# Nanobody substitutions against a HicB family antitoxin

The target was the type II toxin-antitoxin system HicB family antitoxin from Blautia obeum.

Target sequence: MNYCIVMKYSAKENCYIVTVPDLPGCMADGNTPNEAYENIKIVMEEYIETAHMEGRKIPEPSFGNEL

Starting nanobody, numbered sequentially rather than by an antibody scheme: QVQLQESGGGLVQAGGSLRLSCAASGRTDSISSLGWFRQAPGKEREFVATVYIKTDEEVYADFVKGRFTLSRDNAKNMVYLQMNSLKPEDTAVYYCGAIVREREDDGIVFRFYWGQGTQVTVSS

A model of the two together, with the target as the first chain:
Amino acid sequence: MNYCIVMKYSAKENCYIVTVPDLPGCMADGNTPNEAYENIKIVMEEYIETAHMEGRKIPEPSFGNEL
Amino acid sequence: QVQLQESGGGLVQAGGSLRLSCAASGRTDSISSLGWFRQAPGKEREFVATVYIKTDEEVYADFVKGRFTLSRDNAKNMVYLQMNSLKPEDTAVYYCGAIVREREDDGIVFRFYWGQGTQVTVSS
Repeated sequence: MNYCIVMKYSAKENCYIVTVPDLPGCMADGNTPNEAYENIKIVMEEYIETAHMEGRKIPEPSFGNEL
Repeated sequence: QVQLQESGGGLVQAGGSLRLSCAASGRTDSISSLGWFRQAPGKEREFVATVYIKTDEEVYADFVKGRFTLSRDNAKNMVYLQMNSLKPEDTAVYYCGAIVREREDDGIVFRFYWGQGTQVTVSS
């Protein structure tokens, strides 16, 4: 399953922030783009695993499909 | 180790408001995000709103956008959910949830922690 990620730079915190629009609340940061990307992968894995263990449905990837 | 305690639930008429509170304790400096989920009887637990602690970035579920607002008291490790224009379909147990960054021998992991929940009941 491939989810779109959105990465942005926060000048206020001097870091890169990644969100996953189709997985609300799934977020991570890093001091470099690569670090932020590696962290969001770890958070996504736990997010999905926790949802399965709790019996929650996870939205299908849909963000950006109309582009 | 993080502990979460919700409060502020109750019975309210449709169109009314409630303010939920979540107190975090323990290793709160490791919390990466803090927010709210809810579960109605016979339904799956669903996301409501969260805030990323480092940057104050807030995310809301589509169904609550415009009606619910997060706020924080950083000195007290509190997060609040102001719920306005409540509808009967908002009736659920509301859970405070946290994503906590933890360092282990093999690297960094992230874990979810939950409170016990607080009941919100919206009557017509």

All structures and binding outcomes here were computational predictions, and none was measured.

## Step 1: T55S, E57I and V100T

In the binder's CDR2, T55 touched target E13 and I17, while E57 formed a salt bridge with target K8 and rested against M27. V100 in CDR3 had no stable contact. Predicted binding was reduced, so the start remained the running best. The variant could not be placed reliably, leaving the cause unclear.

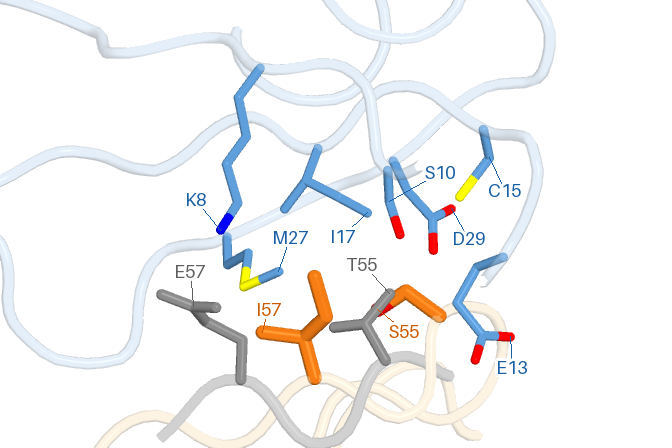
T55S and E57I near target K8, E13, I17 and M27, with old side chains gray, new ones orange and target residues blue. Here and below, any dashes link polar atoms that lie close in one sampled model; the text goes by what most predictions agree on, which may be fewer bonds.

## Step 2: Y52F and R101Q

CDR2's Y52 lay against target M27, A28 and D29, hydrogen bonding to D29, while CDR3's R101 had no steady partner. The pair ranked higher and became the running best. F52 gave up the hydrogen bonds and contacted target I17, T19, M27 and A28. A plain aromatic ring may suit this largely nonpolar patch, though R101Q could also have contributed.

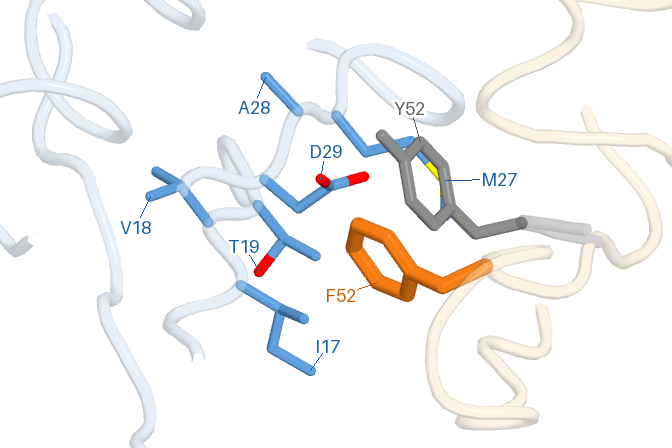
Y52F beside target I17, T19, M27, A28 and D29.

## Step 3: T55S

Binder T55 now touched target S10 and E13. With serine there, predicted affinity increased, and the substitution was kept. S55 still touched E13, and binder E57 gained a hydrogen bond to target S10. Removing the methyl group probably let CDR2 settle more comfortably.

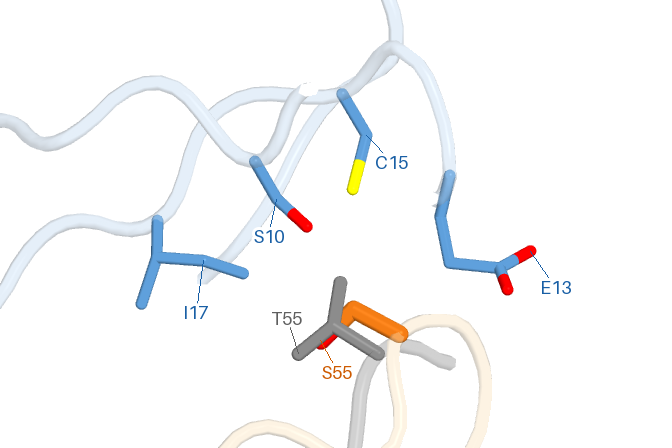
T55S near target S10, E13, C15 and I17.

## Step 4: S32F, F52L and E57S

S32 in CDR1 only grazed target D29. Binder F52 covered target I17, M27, A28 and D29, and E57 engaged target K8, S10 and I17. This variant ranked far below the running best. F32 reached target A28, but L52 lost I17, and S57 lost the K8 salt bridge and S10 hydrogen bond. Either shortened CDR2 side chain could explain the drop.

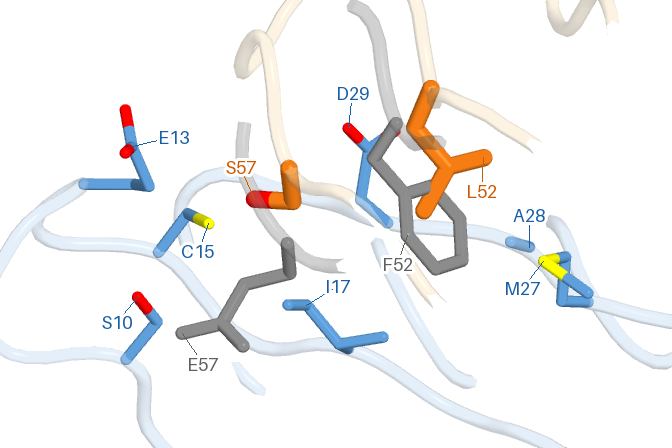
F52L and E57S with target S10, I17, M27 and D29.

## Step 5: S32Y, D106G and F112Y

Binder S32 made only glancing contact with target D29. In CDR3, D106 had no regular partner, and F112 sat on target helix residues V43, E46 and Y47. Predicted binding was greatly reduced, and nothing was kept. Y32 hydrogen bonded to target D29, but Y112 lost V43. The extra hydroxyl at 112, or a loop loosened by glycine, may have outweighed the new bonds.

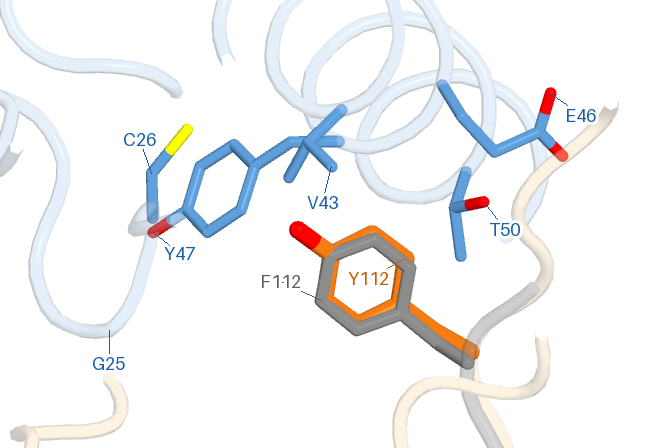
F112Y beside target V43, E46, Y47 and T50.

## Step 6: S32Y, I99L and V100T

The running best still had S32 skimming target D29, while CDR3's I99 touched target V43 and V100 made no lasting contact. Predicted binding improved, and all three substitutions were carried forward.

Y32 leaned on target A28 and hydrogen bonded to both the backbone and side chain of D29. L99 retained V43, T100 stayed uninvolved, and binder S55 gained target C15 and a hydrogen bond to D29. Tyrosine's longer reach plausibly helped anchor the loops around D29, although its contribution was not isolated.

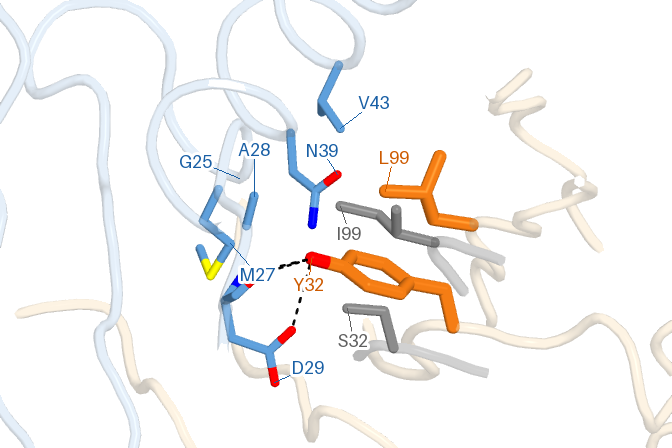
S32Y and I99L with target A28, D29 and V43.

## Step 7: L99V and F112N

Binder L99 touched target V43, and F112 lay across target E46, Y47 and T50. Predicted affinity decreased sharply, so the pair was dropped. V99 no longer reached the target, N112 offered only hydrogen bonding to target T50, and binder R111 lost its salt bridge to E46. Both substitutions removed nonpolar bulk, probably loosening CDR3's hold on the helix.

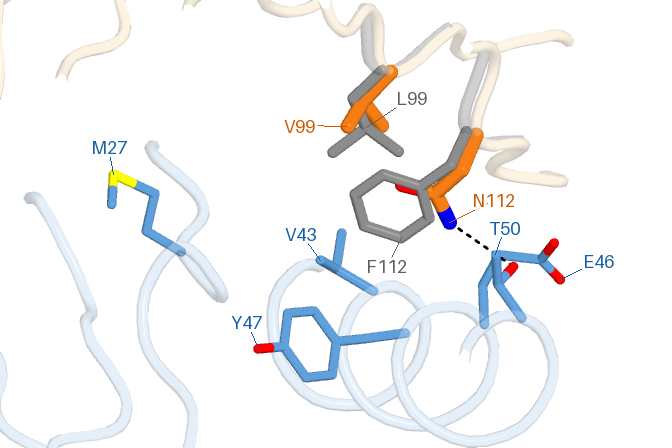
L99V and F112N facing target V43, E46, Y47 and T50.

## Step 8: Y32R and F52Y

Binder Y32 held target A28 and D29, beside F52 on the patch around target I17 and M27. The result ranked far lower than the running best. R32 formed a salt bridge with D29, but the pose shifted: Y52 hydrogen bonded to the backbone of target G25, and framework F37 and F47 lost contact with G25. The new polar groups may have favored a poorer overall fit.

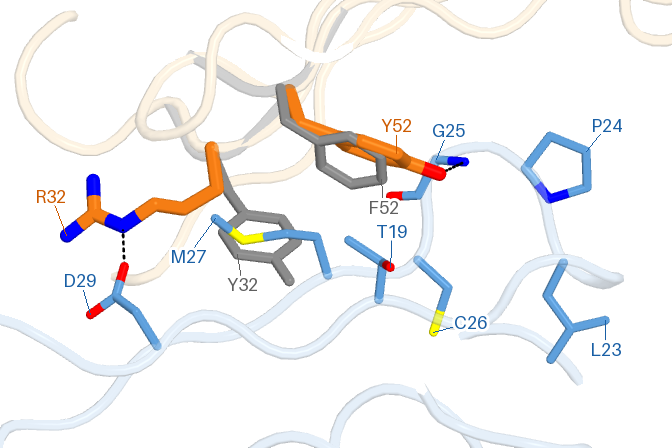
Y32R and F52Y near target G25, M27 and D29, with the old binder laid onto the new pose.

## Step 9: F110W

F110 in CDR3 nestled against target N39, I42 and V43. Tryptophan reduced predicted binding substantially and was discarded. W110 touched the same residues, but binder R111 lost its salt bridge with target E46. The larger ring may have displaced the neighboring loop, though the contacts only partly explain so large a loss.

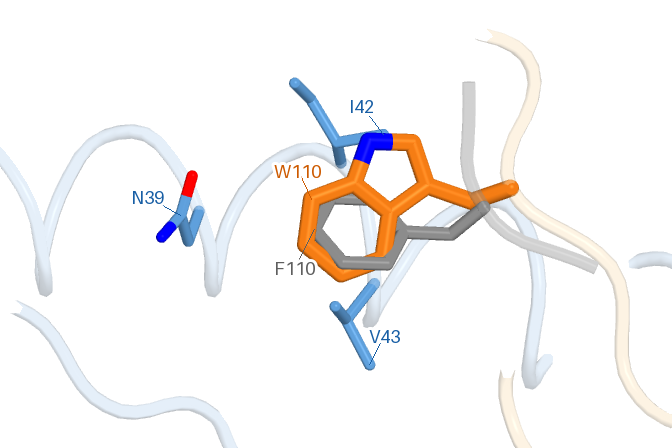
F110W against target N39, I42 and V43.

## Step 10: Y32S, K54R and F112Y

Binder Y32 hydrogen bonded to target D29, CDR2's K54 had no stable contact, and F112 covered target E46, Y47 and T50. The combination ranked lower, leaving the running best in place. R54 gained salt bridges to target D29 and E35, and Y112 kept the helix contacts, but S32 lost its hold. The new charge pairs apparently did not offset removing Y32, adding a hydroxyl at 112, or both.

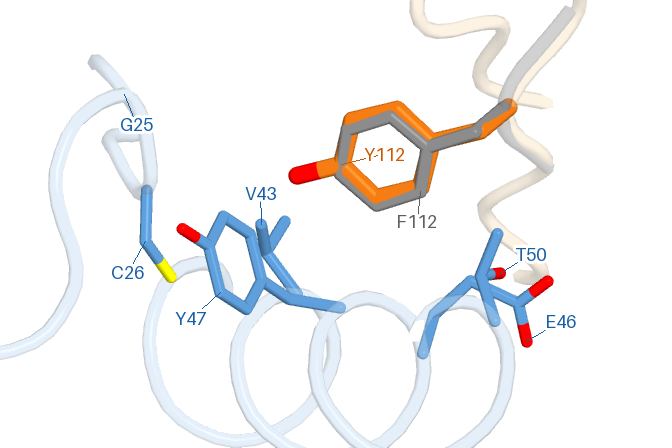
F112Y near target E46, Y47 and T50.

## Step 11: E57I

Binder E57 hydrogen bonded to target S10 and touched I17 and the similarly charged E13. Predicted binding was essentially unchanged, and glutamate stayed. I57 contacted target S10, E13, C15 and I17. Added packing and relief from charge repulsion may have balanced the lost hydrogen bond.

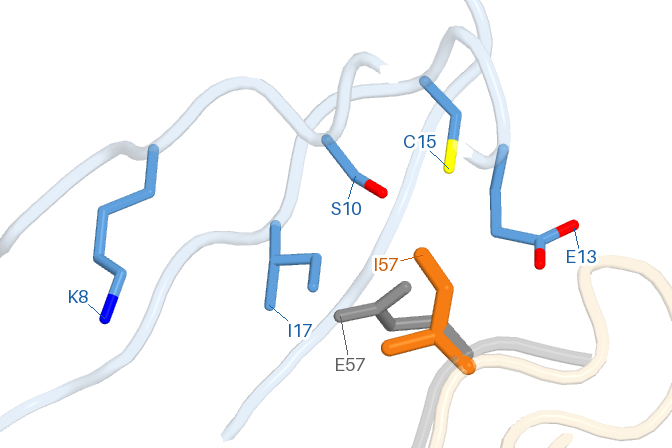
E57I among target S10, E13, C15 and I17.

## Step 12: S55V

Binder S55 sat against target C15 and hydrogen bonded to D29. Valine ranked far below the running best, and no reliable binding arrangement emerged. Its side chain cannot hydrogen bond and branches like the earlier threonine, suggesting that this position favors something small and polar.

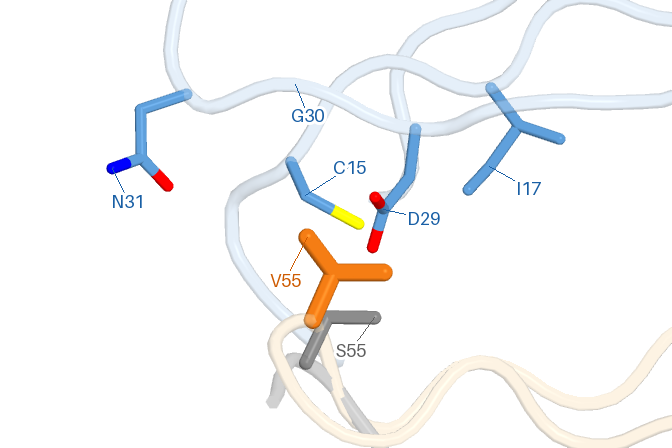
S55V near target C15, I17 and D29, with the variant laid onto the earlier design's pose.

## Step 13: E104P

E104 in CDR3 made no consistent contact with the target. Proline left predicted affinity about the same and was not adopted. P104 also stayed off the interface, while binder I108 picked up target I42. This part of the loop seemed to tolerate both stiffening and losing a charge.

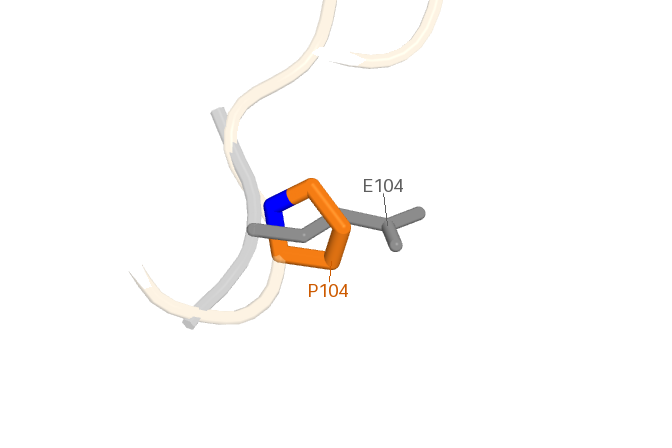
E104P, with no target residue close enough to be drawn.

## Step 14: I108Q

CDR3's I108 only brushed target N39 and I42. The variant ranked about level with the running best, which was retained. Q108 still grazed I42, so there was probably little hydrophobic packing to lose at this edge.

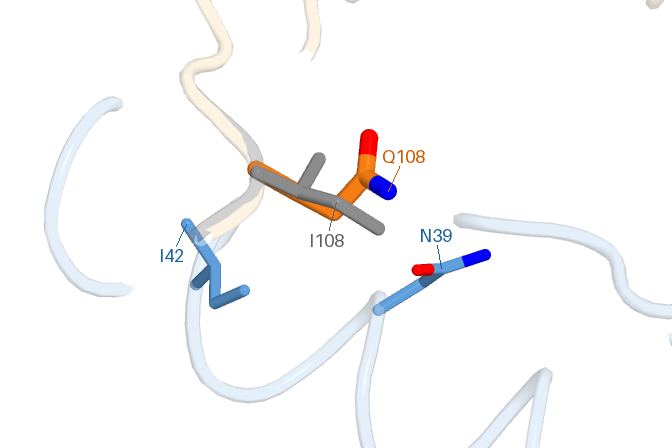
I108Q beside target N39 and I42.

## Step 15: F52I

Binder F52 spanned target I17, M27, A28 and D29. Predicted affinity decreased steeply with isoleucine, so phenylalanine stayed. I52 kept the other contacts but lost I17, and binder S55 lost target C15. This single substitution suggested that hydrophobicity alone was insufficient, and that the ring's reach and flat shape mattered.

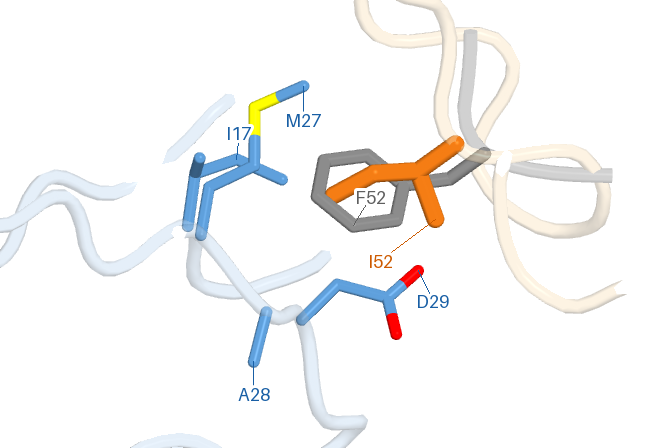
F52I with target I17, M27, A28 and D29.

## Step 16: F52Y and F112T

Binder F52 occupied the patch around target I17 and M27, while F112 rested on target E46, Y47 and T50. Predicted binding fell far below that of the running best. Y52 left I17 and hydrogen bonded to the backbone of target G25 and M27. T112 hydrogen bonded to target E46 and T50 but lost Y47. At either site, polar bonds may have been a poor exchange for packing.

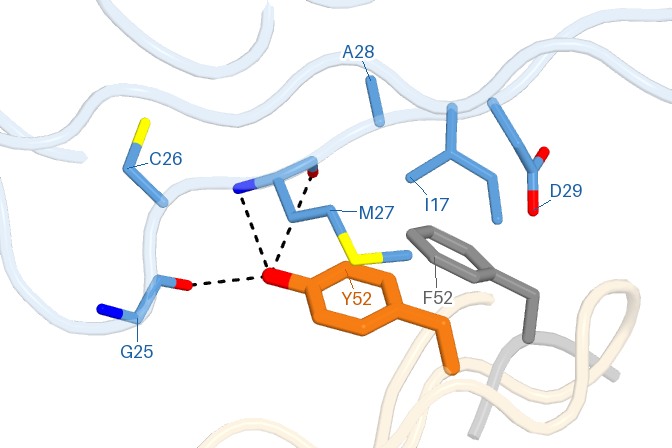
F52Y near target I17, G25 and M27.

## Step 17: Y32R, T50R and F52K

The binder's own T50, in CDR2, touched target M27, while Y32 and F52 together covered target I17, M27, A28 and D29. The variant ranked far lower and was discarded. No dependable pose was found. Crowding positive charges onto a mostly nonpolar patch likely cost more than pairing with D29 could repay.

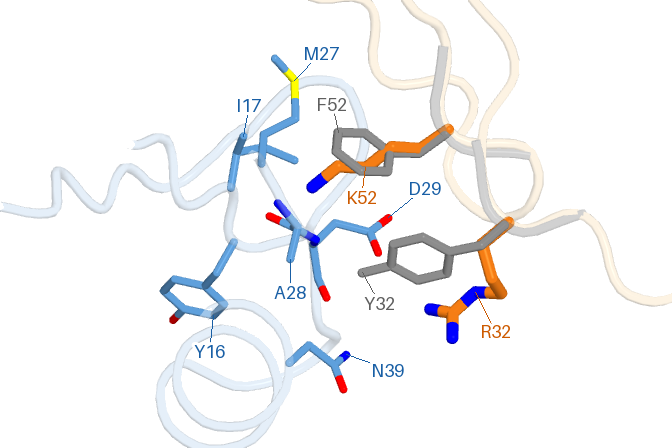
Y32R and F52K near target I17, M27 and D29, with the variant laid onto the earlier design's pose.

## Step 18: F52L and F112L

Binder F52 lay on the target's strands at I17, M27, A28 and D29, and F112 on its helix at E46, Y47 and T50. Predicted binding was reduced, and neither leucine was kept. L52 preserved its partners, whereas L112 retained target T50 and made a backbone hydrogen bond to E46 but lost Y47. Leucine probably replaced the aromatic surfaces only in part.

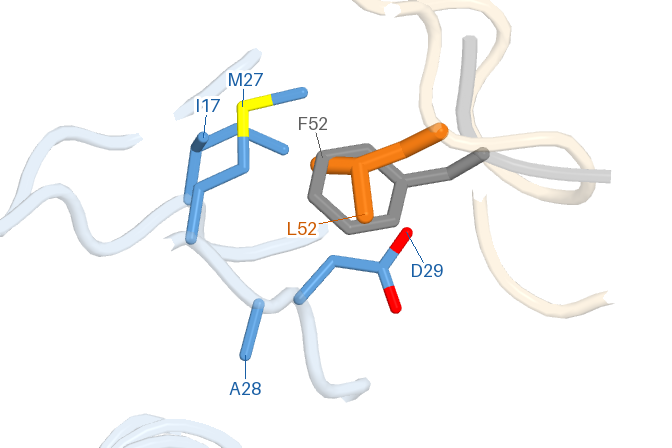
F52L against target I17, M27, A28 and D29.

## What this target wants from a binder

The overall best came from step 6 and ranked far higher than the start, carrying S32Y, Y52F, T55S, I99L, V100T and R101Q.

Final sequence: QVQLQESGGGLVQAGGSLRLSCAASGRTDSIYSLGWFRQAPGKEREFVATVFIKSDEEVYADFVKGRFTLSRDNAKNMVYLQMNSLKPEDTAVYYCGALTQEREDDGIVFRFYWGQGTQVTVSS

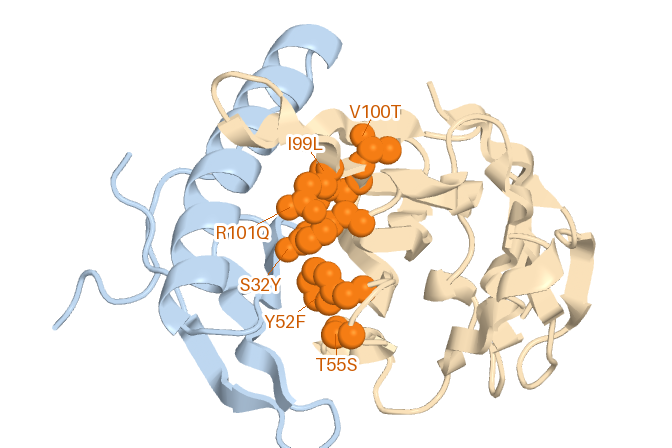
The final complex, with the target pale blue, the binder pale orange and side chains that differ from the start as orange spheres.

Against the target's strands, the predictions favored phenylalanine at binder position 52, spanning target I17 and M27, with tyrosine at 32 and a small serine at 55 hydrogen bonding to target D29. Along the helix, they favored F110 on target I42 and V43, F112 on target Y47, and a nonpolar residue at 99 long enough to reach V43.

The confidently modelled final interface also included binder R111 paired with target E46, framework F37 and F47 on target G25, and framework W114 hydrogen bonded to target E54, though none of these was varied. Binder positions 57, 104 and 108 each tolerated a very different side chain.

The predictions argued against tryptophan at 110, valine at 55 and isoleucine at 52. Combinations that replaced F112 or put positive charges near target M27 also ranked lower. New hydrogen bonds and salt bridges did not rescue designs that gave up the phenylalanine packing.